A tyrosine near the end of a helix stood out in the modelled binding site of the target, a DUF4911 domain-containing protein from Thermotogota. It bordered a patch of isoleucine, valine and phenylalanine side chains, against which lay two helices of a 79-residue minibinder. Nothing was measured at the bench: every structure and every outcome came from computation.

Target sequence, possibly one domain of the protein: MTNTQEYDLYLKIAKPDIHVLCYIVEAEDNLMNIRHVTEDGFLKIIVPGDLLKDALNFLESIGNYIDLEVVEIRENPGHT

Starting binder: SITANFARRIAIDAAAFARIKEMKELGLDEKQAERIFKKLEKELKKLLKEIKEENIKDKKAKKALIKATKELIKEVKAQ

The two are predicted to dock like this:
């Protein structure tokens, strides 16, 4: 049995745009979970492993009209 | 496929537009909303040009993609 894998995405995004992104993301059933802004000023997002490609495609599309950039992707082995 | 990729981009933009319209009604800053809608209009016009220039063999699919994109542009401009 394989472990459920998740990804941590770190986004560069202006603070006023964060709640716009959150509202848009809420309509996308279980695509990603927006967590918090890190001490370094990046928005942390958690994505299920089987949805990473869909999440990145979504963020790329949104990025054409909401200024955001995925600056780092980290694997993690599970939830909590 | 190339047509599926175009359709997905249109669908994402349409859904995002609908959500941002809702936020505008709920109190999103009007200048912020206007800035986003202008960028979305530009992006959709770029997308329309990409669809028109792509050598899509399925002519009915191509016409449908163009129509959907033009209709979304019209809705965004009306904001």
């Amino acid at each position: 049995m394989t472990n459920t894998q998740e990804y941590d995405l770190y986004l560069k995004i202006a603070k006023p745009d964060i709640h716009v992104l959150c509202y848009i993301v809420e309509a996308e059933d279980n695509l990603m979970n927006i967590r918090h802004v890190t001490e370094d000023g990046f928005l942390k997002i958690i994505v299920p492993g089987d949805l990473l490609k869909d999440a990145l495609n979504f963020l790329e599309s949104i990025g054409n009209y909401i200024d955001l950039e995925v600056v780092e992707i980290r694997e993690n082995p599970g939830h909590t | 496929s190339i047509t599926a990729n175009f359709a997905r981009r249109i669908a994402i933009d349409a859904a995002a537009f609908a959500r941002i319209k809702e936020m505008k009604e709920l109190g999103l800053d009007e200048k912020q909303a206007e800035r986003i809608f202008k960028k979305l209009e530009k992006e959709l016009k770029k997308l329309l040009k990409e669809i028109k220039e792509e050598n899509i063999k399925d002519k009915k699919a191509k016409k449908a993609l163009i129509k959907a994109t033009k209709e979304l542009i019209k809705e965004v401009k009306a904001q």

That tyrosine, target Tyr65, was surrounded by binder Asp13 and Ala16 from helix 1 and Lys39 and Leu40 from helix 2. Nearby, binder Ile12 rested on target Phe58, Ser61 and Ile62, while binder Arg19 stretched across target Tyr23, Ile24 and Ala27 and formed a salt bridge with target Glu26. Each variant was made from the working design, the best one up to that point, and compared with it.

With D29L, the modelled complex seemed more tightly bound than the starting one. Binder Asp29, in the loop between helices 1 and 2, had no lasting contact with the target, whereas the leucine leaned on target His19. Covering the histidine ring with a nonpolar side chain may have outweighed the accompanying losses: binder Met23 left that histidine, and binder Glu22 let go of target Tyr23. D29L was carried forward.

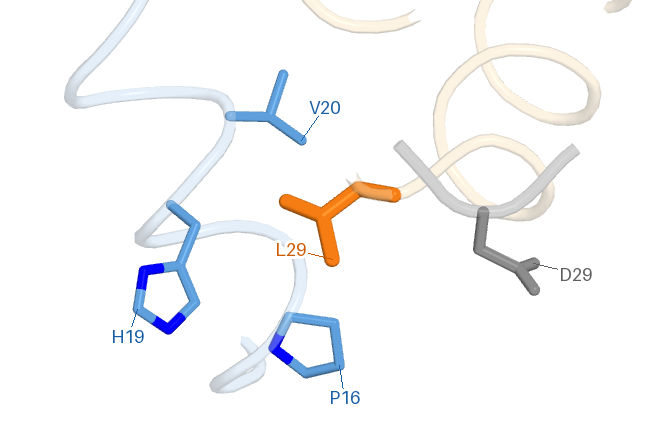
D29L beside target Pro16, His19 and Val20, with the old side chain in gray, the new one in orange and target residues in blue. The close-ups each come from a single predicted structure, whose polar contacts are dashed; a bond that most other predictions lack is treated as absent in the text.

For K39L, the predicted consequence for complex formation was a large loss. Binder Lys39 in helix 2 had lain against target Tyr65, but the leucine variant could not be placed reliably on the target. Lysine can run its slender carbon chain along a ring while keeping its charge in water, which a shorter, branched leucine may have been unable to imitate. Lys39 stayed.

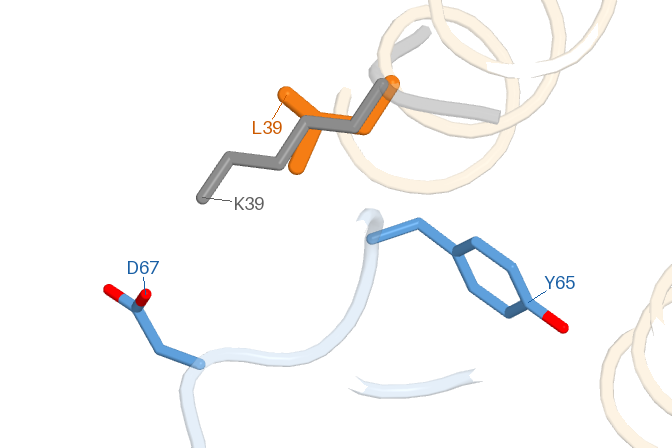
K39L near target Tyr65 and Asp67, with the variant superimposed on the earlier design's pose.

After R8M, the binder was predicted to hold the target far more loosely than the working design did. Binder Arg8 in helix 1 had only grazed target Asn57, and methionine made fuller contact there. Elsewhere, binder Glu22 regained target Tyr23, but binder Leu29, Gln32 and Ile36 parted from target His19, Pro16 and Tyr65, respectively. Closer contact with a polar residue was perhaps poor compensation for those scattered losses, and the mutation was dropped.

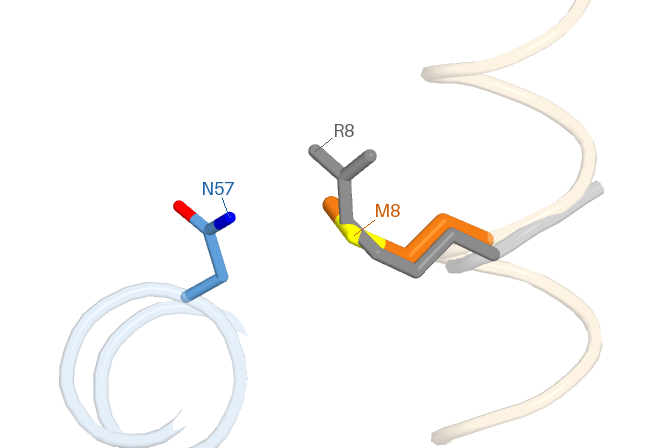
R8M next to target Asn57.

The A16F mutant was expected to bind the target far less avidly than the working design. The methyl group of binder Ala16, on helix 1, had nestled against target Ile24 and Tyr65. With phenylalanine, no dependable arrangement of the complex emerged. The likely reason was a lack of room for a ring where the helix came so close to the target. Alanine was retained.

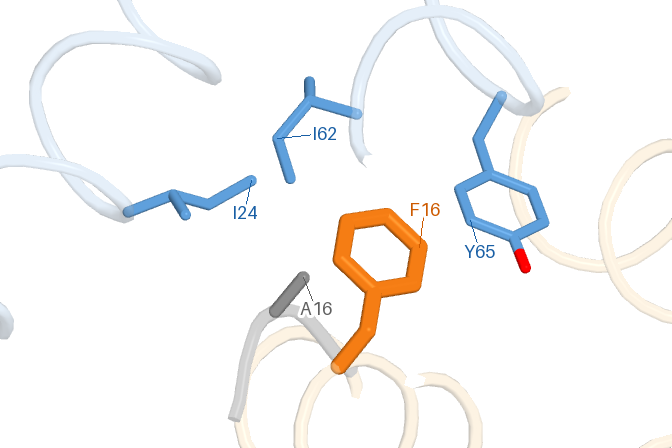
A16F among target Ile24, Ile62 and Tyr65.

With R35K in place, computed binding stayed about level. Binder Arg35 in helix 2 had formed a salt bridge with target Asp17, while lysine kept the positive charge but found no regular partner. The bridge therefore appeared to be worth little, as is common for ion pairs exposed to water. The working design was unchanged.

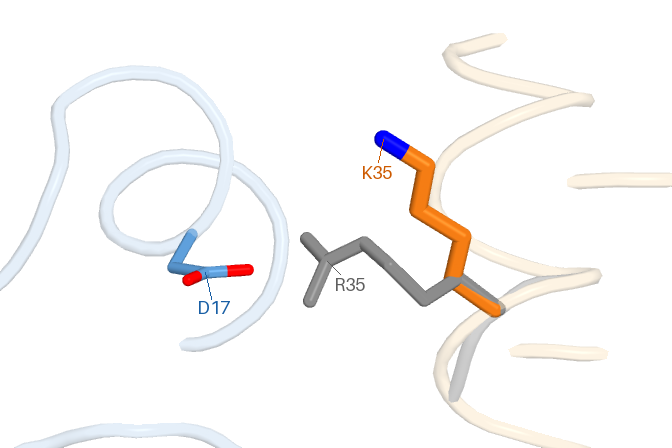
R35K opposite target Asp17.

It seemed from the prediction that the Q32E variant bound about as strongly as the working design. Binder Gln32 in helix 2 had touched target Pro16. Glutamate, nearly the same shape, kept that contact and reached target Val20 as well, and binder Glu43 picked up a hydrogen bond to target Asn64. The additions brought no clear benefit, so the glutamine remained.

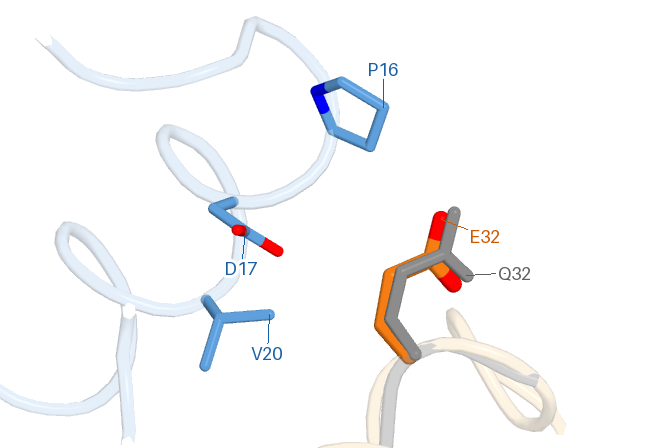
Q32E with target Pro16, Asp17 and Val20.

With I12M, the modelled complex seemed much more loosely bound. Binder Ile12 in helix 1 had sat on target Phe58 and Ser61. In the variant the binder shifted, bringing the methionine to target His19 instead. Binder Asp13 lost its hydrogen bond and packing with target Tyr65, and binder Ala16 came off target Ile24. The compact, branched isoleucine may have seated the helix in a way that flexible methionine could not. The mutation was set aside.

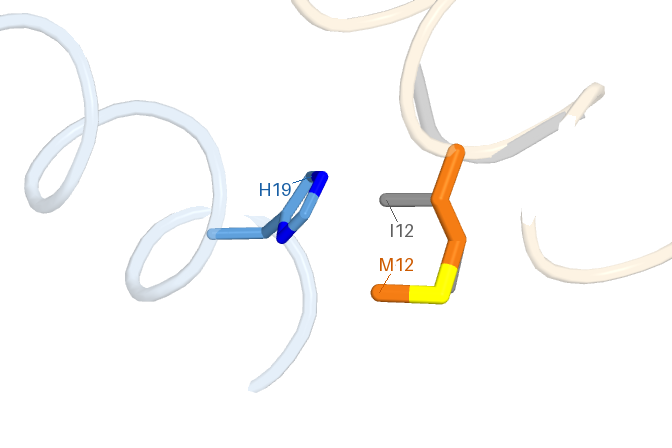
I12M near target His19, with the old binder superimposed on the new pose.

The computed effect of L40F on complex formation was a heavy loss. Binder Leu40 in helix 2 had pressed against target Tyr65, and so did the phenylalanine. However, binder Ile36, a turn away, lost target Val20 and Tyr65, and binder Leu29 lost target His19, although binder Glu22 recovered target Tyr23. The larger ring probably kept its own contact at the expense of the neighbouring packing. Leucine was kept.

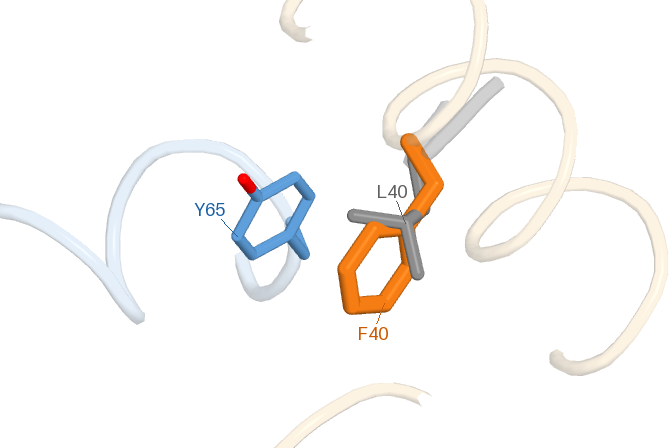
L40F alongside target Tyr65.

After I12V, the binder's predicted hold on the target was looser than the working design's. Valine preserved the contacts of binder Ile12 with target Phe58 and Ser61 and added target Ile62, while binder Arg8 gained a hydrogen bond to target Ser61. These contacts did not explain the decline, though valine, one carbon smaller, may have filled the space less well. Isoleucine stayed.

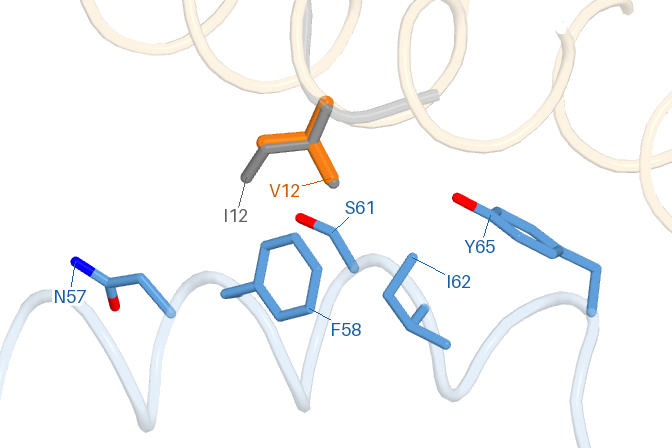
I12V with target Asn57, Phe58, Ser61, Ile62 and Tyr65.

The A15S mutant was expected to bind less avidly than the working design. Binder Ala15 in helix 1 had just brushed target Glu28, and serine formed a hydrogen bond with it. That bond may not have repaid the cost of taking water from both groups, and serine also favors a helix less than alanine does. The mutation was not adopted.

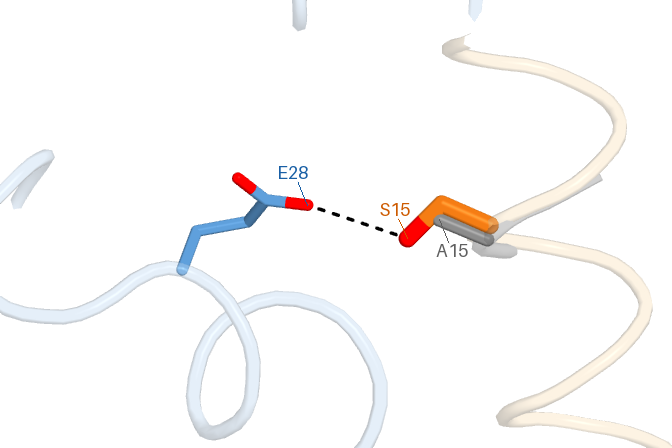
A15S beside target Glu28.

With A16I in place, predicted binding fell. Isoleucine kept the contacts of binder Ala16 with target Ile24 and Tyr65 and extended to target Ile62. Around it, binder Ile20 and Ile36 both lost target Val20, binder Gln32 moved from target Pro16 to Val20, and binder Glu43 met target Tyr65. Taken with A16F, this suggested a tight space, where added bulk disturbed the surrounding fit and greater bulk cost more. Alanine again remained.

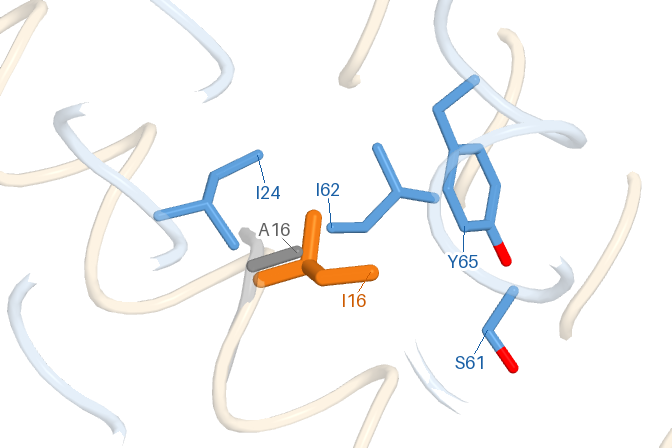
A16I among target Ile24, Ser61, Ile62 and Tyr65.

The L28T variant seemed, as modelled, to bind about as strongly as the working design. Binder Leu28 in the loop had touched the target in the starting complex, but had no persistent contact in the working design, and threonine made none either. That plausibly explained why a smaller, more polar side chain was tolerated. The mutation was not carried forward.

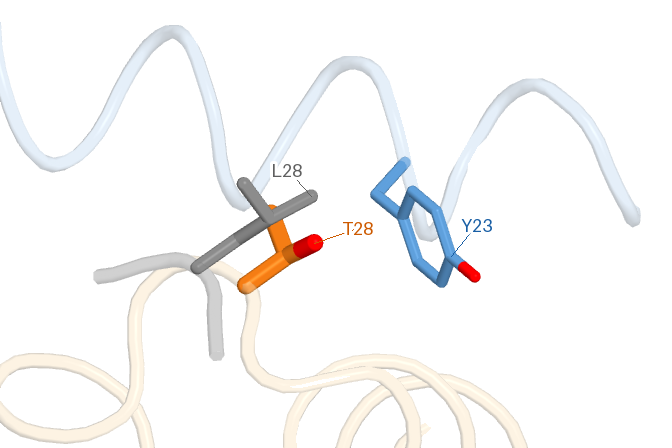
L28T shown with target Tyr23.

With R35N, the computed complex seemed more tightly bound. The salt bridge from binder Arg35 to target Asp17 disappeared, and asparagine made no lasting contact of its own. Binder Glu22 regained its hydrogen bond and packing with target Tyr23, and binder Glu43 hydrogen-bonded to target Asn64, while binder Leu29 left target His19 and binder Ile36 left target Tyr65. Lysine had also lost the bridge, without benefit, so the gain may have come indirectly from a shorter or uncharged side chain. R35N joined D29L in the working design.

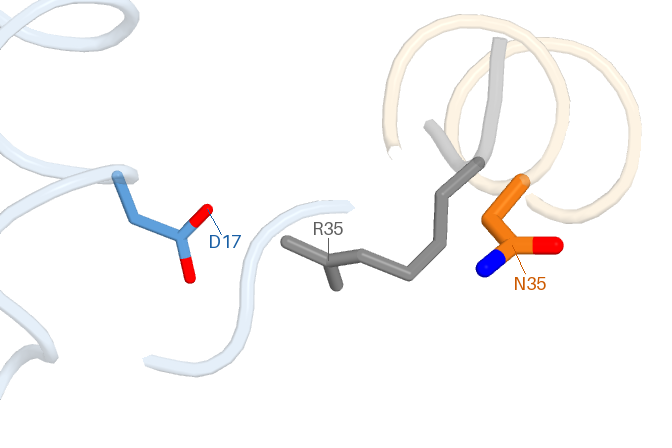
R35N opposite target Asp17.

For E43G, the predicted consequence for complex formation was a steep loss. Binder Glu43 in helix 2 had lain against target Asn64 and hydrogen-bonded to it, whereas the glycine variant gave no trustworthy bound structure. Glycine removes the side chain altogether and frees the backbone, so it may have unsettled the helix that carried binder Lys39 and Leu40. The mutation was discarded.

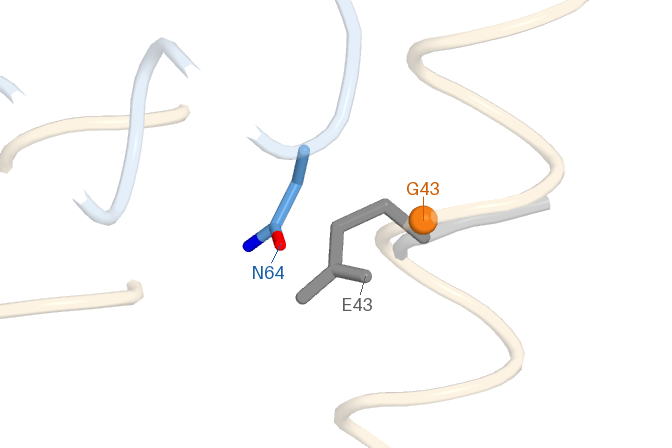
E43G next to target Asn64.

After I12V, this time on the design carrying R35N, the binder was predicted to hold the target far more loosely than the working design did. Here binder Ile12 had reached target Phe58, Ser61 and Ile62, and valine fell short of Ile62, although binder Ile36 returned to target Tyr65. Valine thus fared worse in both backgrounds, consistent with its being too small, but the size of the penalty depended on the rest of the binder. Isoleucine was retained.

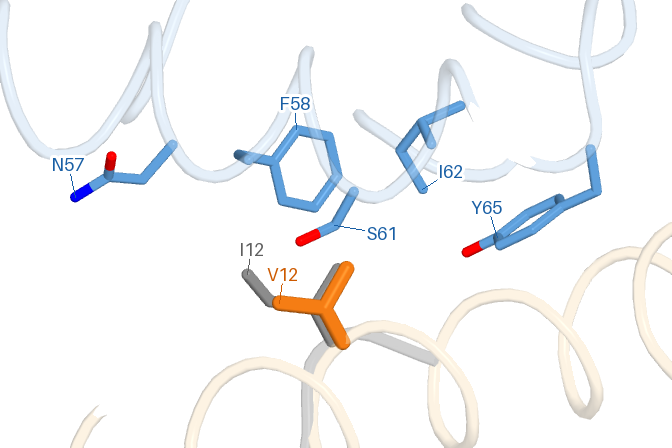
I12V in the R35N background, with target Asn57, Phe58, Ser61, Ile62 and Tyr65.

The E43A mutant was expected to bind the target more avidly than the working design. Alanine gave up the hydrogen bond from binder Glu43 to target Asn64 and only skimmed target Asn64 and Tyr65, while binder Ile36 settled back against that tyrosine. The hydrogen bond was apparently dispensable. Since alanine favors helices and glycine does not, their opposite outcomes pointed to support for helix 2 as the likelier need at this position. E43A was kept.

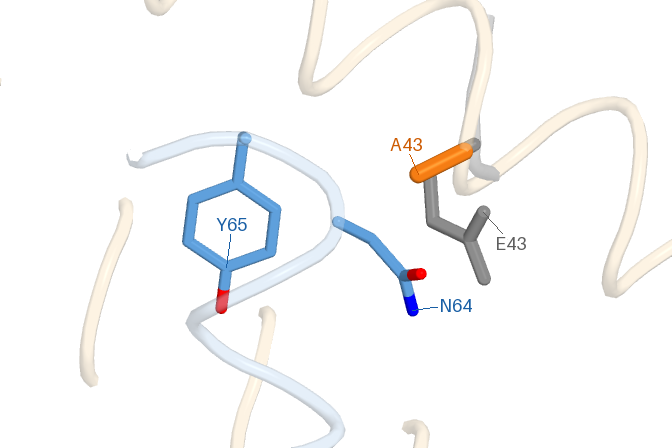
E43A beside target Asn64 and Tyr65.

The best design overall combined D29L, R35N and E43A. It was predicted to bind far better than the start, and its interface was modelled with confidence.

Final binder: SITANFARRIAIDAAAFARIKEMKELGLLEKQAENIFKKLEKALKKLLKEIKEENIKDKKAKKALIKATKELIKEVKAQ

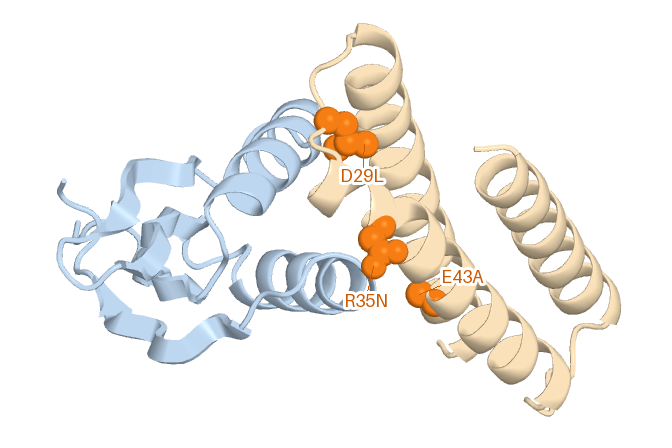
The whole final complex, with the target in pale blue, the binder in pale orange and the side chains changed by D29L, R35N and E43A as orange spheres.

The predictions favored a binder that enclosed target Tyr65, with a hydrogen bond from binder Asp13 and close packing from binder Ala16, Ile36, Lys39 and Leu40. Among the residues tried, they preferred a small alanine at binder position 16, lysine at 39 and leucine at 40, along with isoleucine at 12 against target Phe58 and Ser61. Across the site, binder Ile20 and Met23 covered target Val20, binder Glu22 hydrogen-bonded to target Tyr23, and binder Arg19 paired with target Glu26. These residues, like binder Asp13 and Ile36, were never varied, so their roles rested on the modelled contacts alone.

Around that core, the predictions favored leucine at binder position 29, neutral asparagine at 35 and helix-forming alanine at 43. None was a firm contact in the final complex, so their benefits may have been indirect. The changes to avoid, by the same predictions, were extra bulk at binder positions 16 and 40, a smaller or more flexible side chain at 12, methionine at 8, leucine at 39, and the weaker helix formers serine at 15 and glycine at 43.